Student: The target is a BlaI/MecI/CopY family transcriptional regulator from an Oscillospiraceae bacterium: MKEISLGSLEENFAHIIWNAKEITSSELIRVCEKEFNWKRTTTYTVLKRLCNKGLFKSEGGIVSVVMTEEEYKANQSQHFIKTSFGDSLPAFFCAFTKGRKLSKEEVNYLADLVDEYKEKK

The starting binder is: SDDEELARLDKLSIEENEGMAKESEYFLKEIEKAKKEIKNADGDEKEKKEKELEKLYDEMIDVLEAFIKEMRKIQDKEDEVEARKAAKAAS

Folding the sequences together gives this model.
Amino acid sequence: MKEISLGSLEENFAHIIWNAKEITSSELIRVCEKEFNWKRTTTYTVLKRLCNKGLFKSEGGIVSVVMTEEEYKANQSQHFIKTSFGDSLPAFFCAFTKGRKLSKEEVNYLADLVDEYKEKK
Amino acid sequence: SDDEELARLDKLSIEENEGMAKESEYFLKEIEKAKKEIKNADGDEKEKKEKELEKLYDEMIDVLEAFIKEMRKIQDKEDEVEARKAAKAAS
């Protein structure tokens, strides 16, 4: 399964398209300007990047879903498990936990990963 | 008050996160060091160093388990306070 890595702003952008399932480029630009204060060129740049990663496609001014949100989440879970015991888990914690509170879902997710590691041993 | 207790629990959560962040910085440094040593080793010495890295991951997992346990205790207390507060608002 191909690794897909998105920043938080890219995930917020992706959720707009996933919720719409299909959206015109014009409407997407309008929504991103309203919600994120993005310029038109920023929206096109991010859209092109996510299309290149295989999440969406843009044809004839219409943006549609290639990888569903469920498929993306599965990809993230598999990738995190594969890399969690390499060089990314401590860096993840340093960046992820700084100055903020973890949600119940995030704690449960970490617990599942810990359990899976222990089952492999 | 309920609001004071929730604020106290928020502070505890952030303190636990900051502690875990410091532990994670330690493990990041030690894991990178161990990986460099493995890259520069061969034969039986490399296998020995790979086992040492595995022990370091085991230690990191133990620290994560302790952190998860503490976070769940705080979250359970938060749930109790929120339920009490919601019951008061409904009456």

How does it sit?

Tutor: Two binder helices lie across the target's C-terminal region. Met20, Met60, Ile61, Leu64 and Ile68 cover a largely nonpolar surface that includes the target's Leu89, Pro90, Phe93 and Val114, while acidic side chains pair with target lysines around it. All structures and outcomes here come from computation, not measurement.

Student: What happens when the binder takes Glu54Val, Leu64Lys and Glu78Met?

Tutor: That mutant is predicted to bind worse than the start. Lys64 loses the target's Val114 and puts a charge among nonpolar residues, which is probably costly. Met78 also gives up a salt bridge to target Lys101, and Val54 leaves target Lys121.

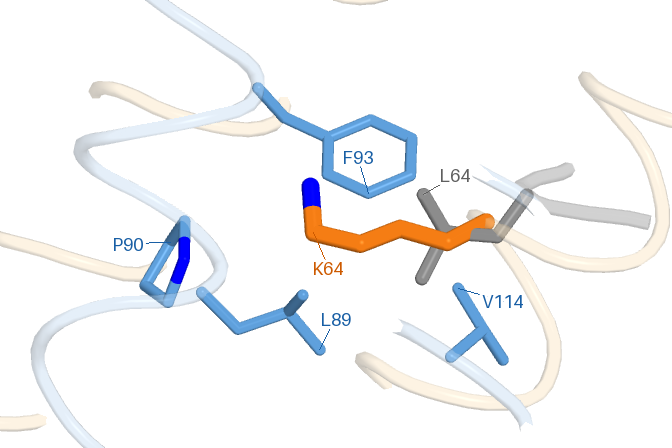
Leu64Lys beside target Leu89, Pro90, Phe93 and Val114, with the old side chain gray, the new one orange and target residues blue. The close-ups each come from a single predicted structure, whose polar contacts are dashed; the discussion ignores those that don't recur across predictions.

Student: And Asn17Glu, Phe27Val, Glu54Ile and Gln75Ala?

Tutor: We expect a weaker binder. No reliable pose emerges, but Asn17 and Gln75 had hydrogen-bonded to the target backbone at Arg100 and Leu102, so the mutant may miss those anchors.

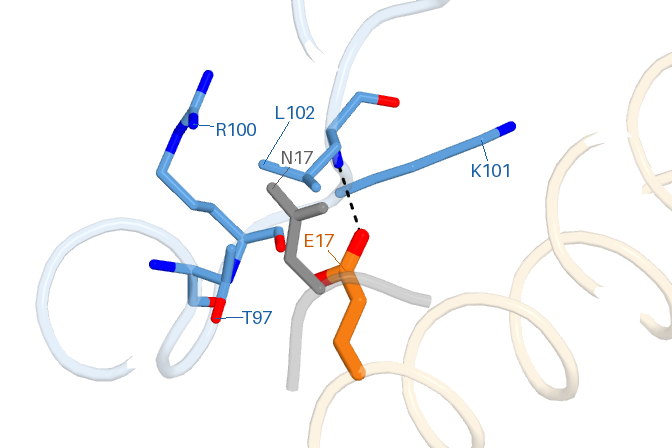
Asn17Glu with target Thr97, Arg100, Lys101 and Leu102.

Student: What about Lys35Leu, Tyr57Ile and Leu64Phe?

Tutor: These are predicted to impair binding. Phe64 keeps leucine's partners and adds target Pro90, but Leu35 loses a salt bridge to target Asp87, and Ile57 a hydrogen bond to target Gly86. Their effects cannot be separated.

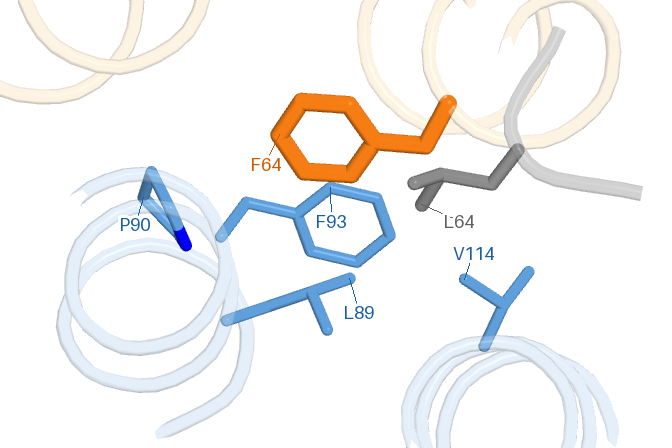
Leu64Phe with target Leu89, Pro90, Phe93 and Val114.

Student: Asn17Leu with Glu32Ile?

Tutor: The pair is predicted to be harmful. Leu17 reaches the target's Phe93, Phe96 and Leu102, but cannot make asparagine's hydrogen bond to Arg100. Position 32 has no lasting contact either way, so that lost bond is a plausible cause.

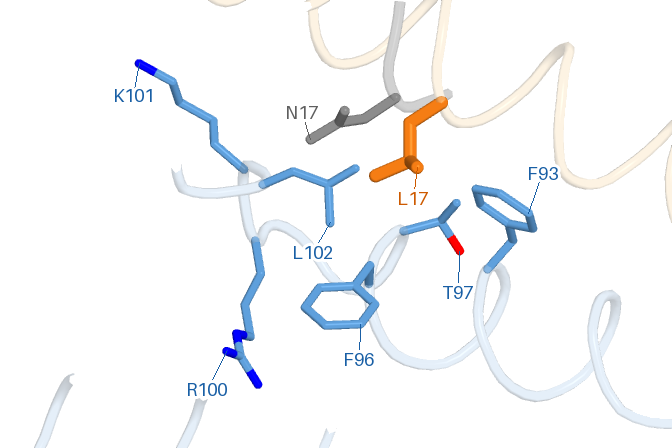
Asn17Leu with target Phe93, Phe96, Thr97 and Arg100 to Leu102.

Student: How about Glu25Ile, Asp58Leu and Leu64Lys?

Tutor: Predicted binding is far worse, and the binder cannot be placed reliably. Asp58 had bonded to the target's Tyr117 and Lys121, which a leucine side chain cannot do, and lysine again replaces a central nonpolar residue.

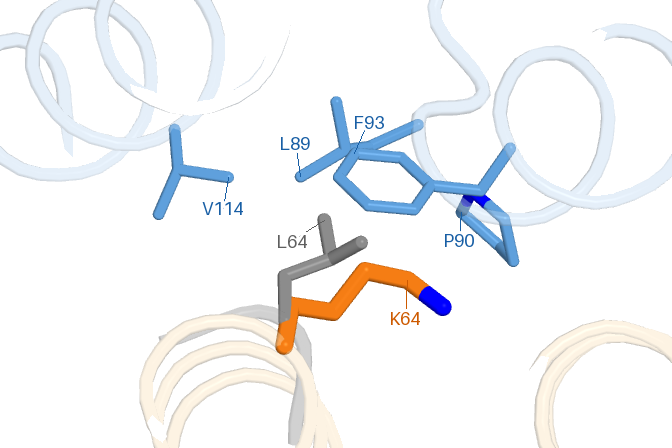
Leu64Lys with target Leu89, Pro90, Phe93 and Val114.

Student: Phe67Leu and Met71His?

Tutor: This should be a weaker binder, by prediction. The shorter Leu67 no longer reaches target Leu102. His71 still meets target Val107, though a polar ring may suit it less than methionine.

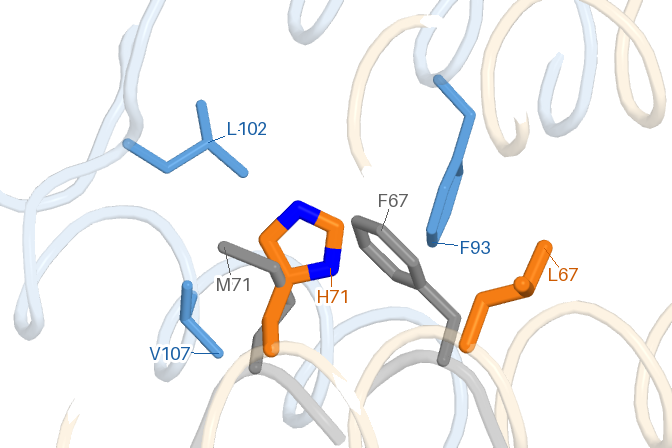
Met71His and Phe67Leu with target Phe93, Leu102 and Val107.

Student: What of Tyr57Val, Met60Leu, Ile61Trp and Ile68Trp?

Tutor: They are predicted to be harmless, with no real gain, so the start remains the current lead. The pose shifts, and both tryptophans find nonpolar partners, including target Val114. Meanwhile Val57 trades target Gly86 for Tyr117, and Leu60 loses target Leu89. Gains and losses may cancel.

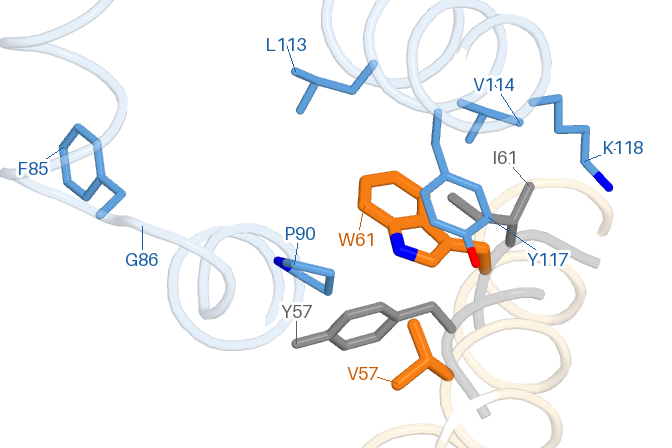
Ile61Trp and Tyr57Val with target residues including Gly86, Pro90, Val114 and Tyr117.

Student: Leu12Glu, Glu54Ser and Leu64Met?

Tutor: This mutant is predicted to bind better and becomes the current lead. Met64 keeps the target's Leu89, Phe93 and Val114 and adds Pro90, so a flexible nonpolar chain seems to fit. Glu12 and Ser54 make no lasting contact, though either could contribute indirectly.

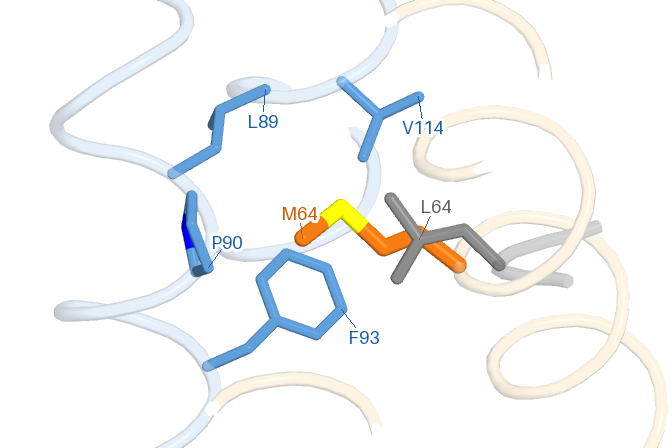
Leu64Met with target Leu89, Pro90, Phe93 and Val114, the old binder laid onto the new pose.

Student: On that lead, what do Glu47Leu, Glu65Arg and Gln75Leu do?

Tutor: They are predicted to impair binding. Arg65 swaps a salt bridge with target Lys118 for one with Asp115, and Leu47 loses only glancing contacts. Leu75 rests against target Lys104 and Val107 but forfeits the backbone hydrogen bond to Leu102, perhaps the greater cost.

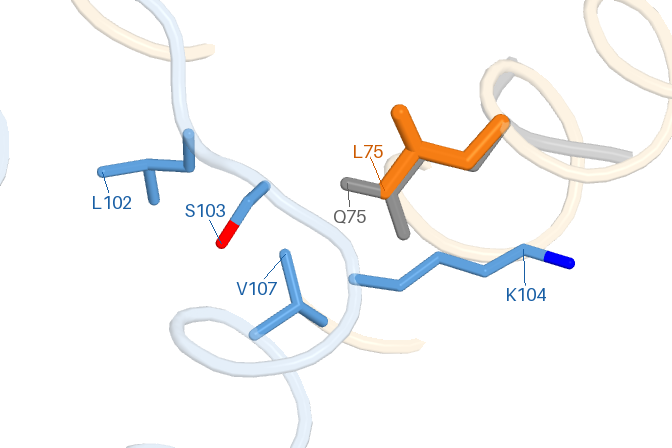
Gln75Leu with target Leu102, Ser103, Lys104 and Val107.

Student: Asp44Thr, Glu47His and Ile61Asn?

Tutor: A much weaker binder is expected. Ile61 lay against the target's Val114, Tyr117 and Lys118, whereas polar Asn61 keeps only Lys118, probably leaving nonpolar surface poorly covered. Thr44 also loses a salt bridge to target Arg49.

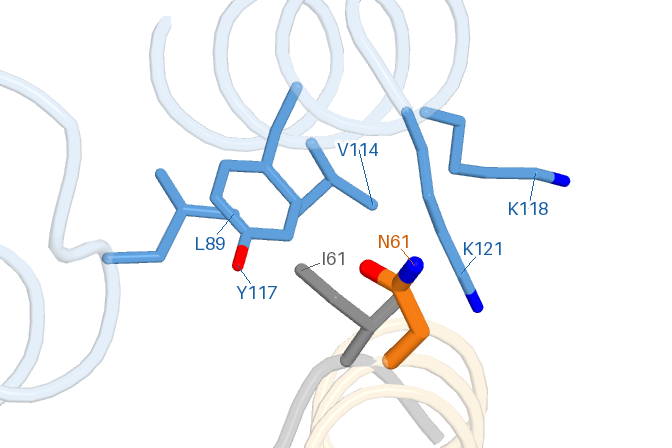
Ile61Asn with target Leu89, Val114, Tyr117, Lys118 and Lys121.

Student: Glu50Thr with Met64Ile?

Tutor: Binding is predicted to worsen. The pose shifts, Thr50 loses a hydrogen bond to target Ser5, and Ile64 leaves the target's Leu89, Pro90 and Phe93, touching Leu110 and Val114. Branching next to the backbone may fit poorly here.

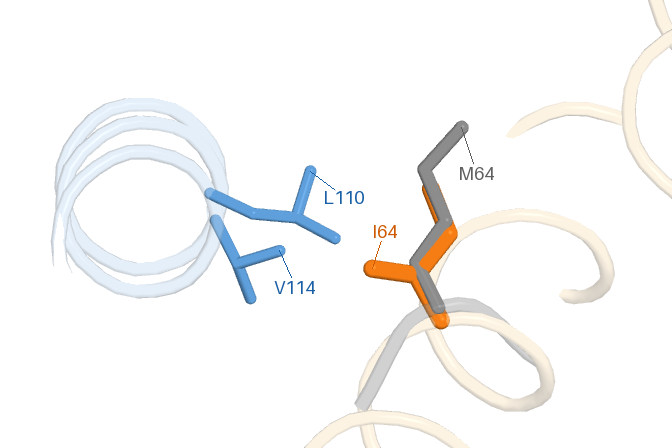
Met64Ile with target Leu110 and Val114, the old binder laid onto the new pose.

Student: And Met20Leu, Asp44Ala, Tyr57Asn and Met60Glu?

Tutor: That set is predicted to be harmful. On the target, Leu20 loses Thr97, Ala44 loses Arg49, and Asn57 loses Gly86 and Asp87. Glu60 drops Leu89 and brings a charge beside Pro90, probably a poor match.

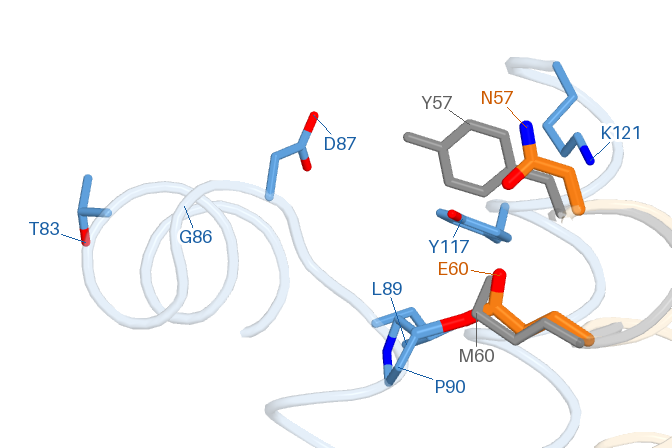
Tyr57Asn and Met60Glu with target residues including Gly86, Asp87, Leu89 and Pro90.

Student: Glu25Pro and Ile61Leu?

Tutor: The prediction is far worse binding. Pro25 still touches target Cys94, but proline may distort the first helix. Leu61, although nonpolar, loses the target's Val114 and Tyr117, so shape may matter too.

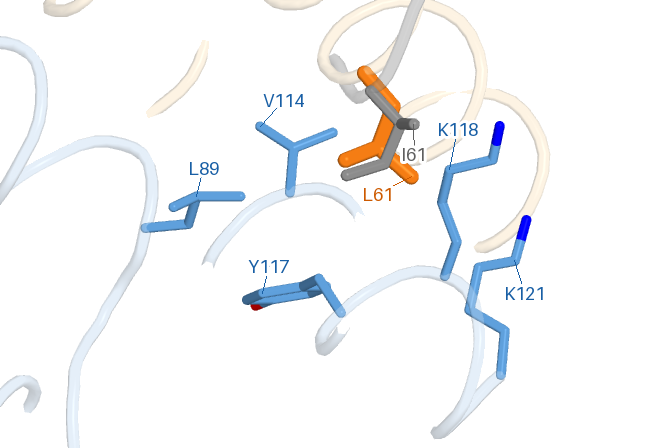
Ile61Leu with target Leu89, Val114, Tyr117, Lys118 and Lys121, the old binder laid onto the new pose.

Student: What about Glu25Ile, Ile68Phe and Arg72Ile?

Tutor: They are predicted to impair binding severely, with no dependable pose. Ile72 cannot make arginine's hydrogen bond to target Asn108. Ile68 had touched target Phe93 and Ala111, but bulk alone is a doubtful explanation, since an earlier mutant tolerates tryptophan there.

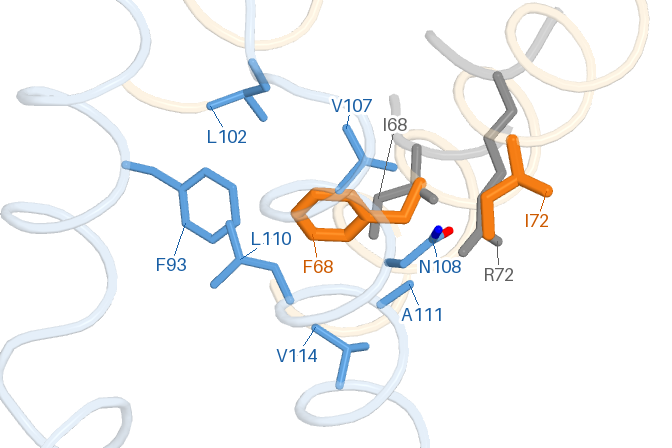
Ile68Phe and Arg72Ile with target residues including Phe93, Asn108 and Ala111.

Student: Met60His, Glu65Ser and Asp79Glu?

Tutor: We expect weaker binding. Glu79 preserves the salt bridge to target Lys104, but Ser65 loses the one to Lys118. The pose shifts and His60 leaves target Leu89 and Pro90, suggesting that a polar ring suits them poorly.

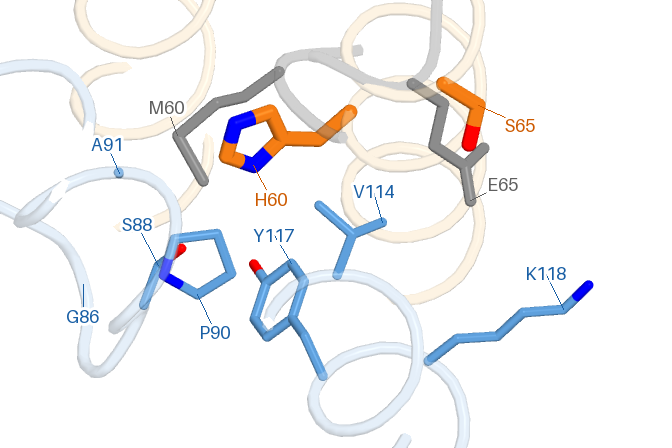
Met60His and Glu65Ser with target residues including Pro90, Val114, Tyr117 and Lys118.

Student: Asn17Ile, Asp44Glu and Arg72Lys?

Tutor: This mutant is predicted to bind worse. Ile17 nestles against the target's Thr97, Lys101 and Leu102 but loses the hydrogen bond to Arg100. Even the conservative substitutions lose target partners: Arg49 for Glu44, and Asn108 for Lys72.

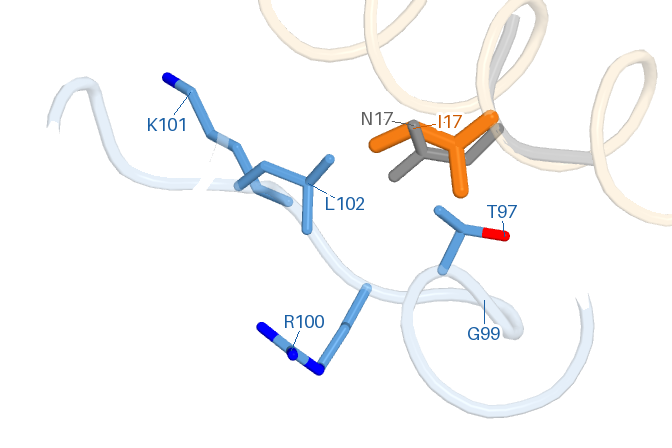
Asn17Ile with target Thr97 and Gly99 to Leu102.

Student: Asp10Ser with Tyr57Glu?

Tutor: These are predicted to be helpful, and both enter the current lead. Position 57 moves from the target's Gly86 and Asp87 to hydrogen-bond with Tyr117 and lie against Lys121, whose positive charge may favor glutamate. Ser10 gives up a salt bridge to target Lys101, apparently an affordable loss.

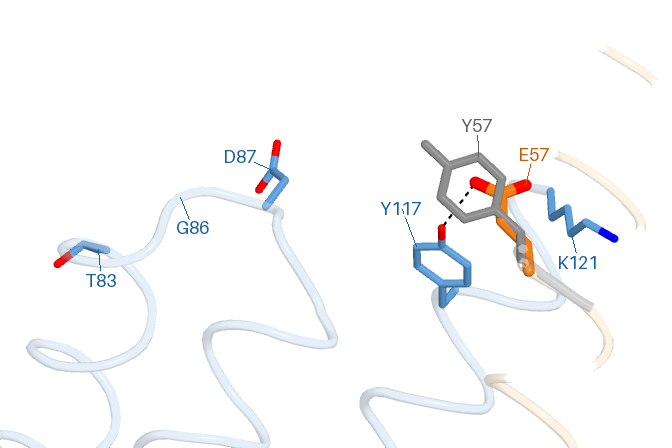
Tyr57Glu with target Thr83, Gly86, Asp87, Tyr117 and Lys121.

Student: From there, Ser24Ile, Met64Tyr, Glu65Leu and Met71Trp?

Tutor: A far weaker binder is expected. Ile24 and Tyr64 both lose the target's Pro90 and Phe93, perhaps through crowding, and Leu65 loses the salt bridge to target Lys118. Trp71 gains contacts along target Leu102 to Lys104, but binder Gln75 loses its hydrogen bond there.

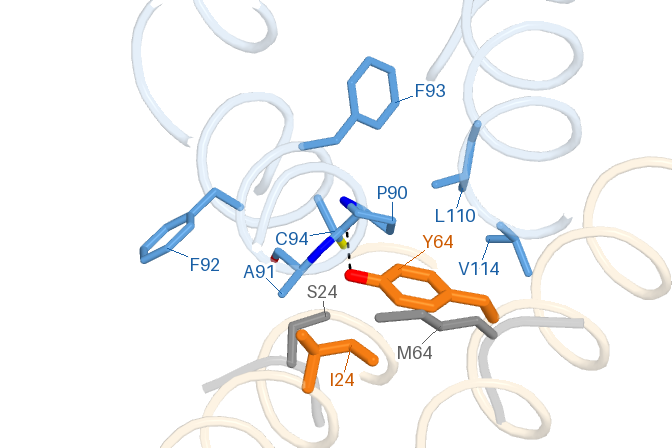
Met64Tyr and Ser24Ile with target Pro90 to Cys94, Leu110 and Val114.

Student: And Asn17Ser, Ala21Ser, Leu28Ala and Glu65Arg?

Tutor: Together they are predicted to improve binding, and all are kept. Ser17 retains the hydrogen bond to target Arg100, Ser21 forms one with the Cys94 backbone, and both bond to target Thr97. Small polar residues seem to suit this stretch. Ala28 still touches target Pro90, while Arg65 pairs with target Asp115 despite the nearby positive Lys118. No substitution can be credited alone.

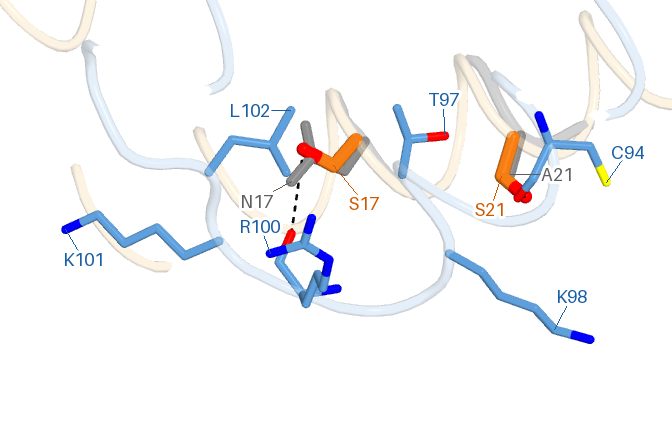
Asn17Ser and Ala21Ser with target Cys94, Thr97, Lys98 and Arg100 to Leu102.

Student: Which design is best overall?

Tutor: That last mutant, predicted to bind far better than the start, with a confidently modelled interface. It carries Asp10Ser, Leu12Glu, Asn17Ser, Ala21Ser, Leu28Ala, Glu54Ser, Tyr57Glu, Leu64Met and Glu65Arg: SDDEELARLSKESIEESEGMSKESEYFAKEIEKAKKEIKNADGDEKEKKEKELSKLEDEMIDVMRAFIKEMRKIQDKEDEVEARKAAKAAS

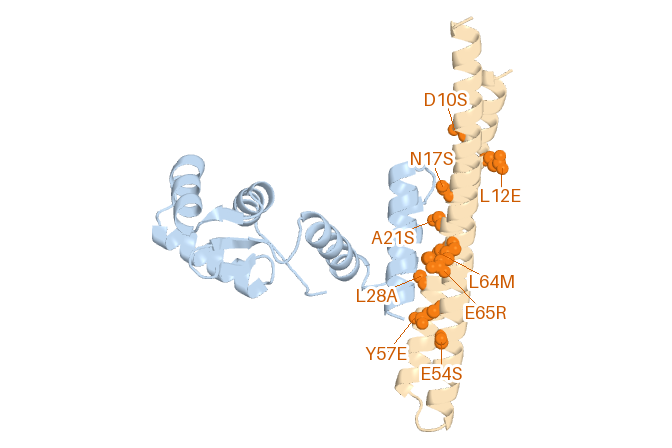
The final complex, with the target pale blue, the binder pale orange and side chains that differ from the start as orange spheres.

Student: So what does this target want from a binder?

Tutor: The predictions favor a nonpolar center, with binder Met20, Met60, Ile61 and Met64 covering the target's Leu89, Pro90, Phe93, Val114 and Tyr117, and Phe67 and Met71 meeting its Leu102 and Val107. Along the target's Cys94 to Arg100, they favor small polar side chains at binder positions 17, 21 and 24. Around the edge, they favor binder Glu57 by target Tyr117, Arg72 by Asn108, Gln75 on the Leu102 backbone, and acids at 58, 78 and 79 facing target lysines.

They disfavor charged or polar residues at binder positions 60, 61 and 64, proline within the first helix, and trading the hydrogen bonds at 17, 72 or 75 for nonpolar contact. Every mutant combines substitutions, so these preferences remain inferences.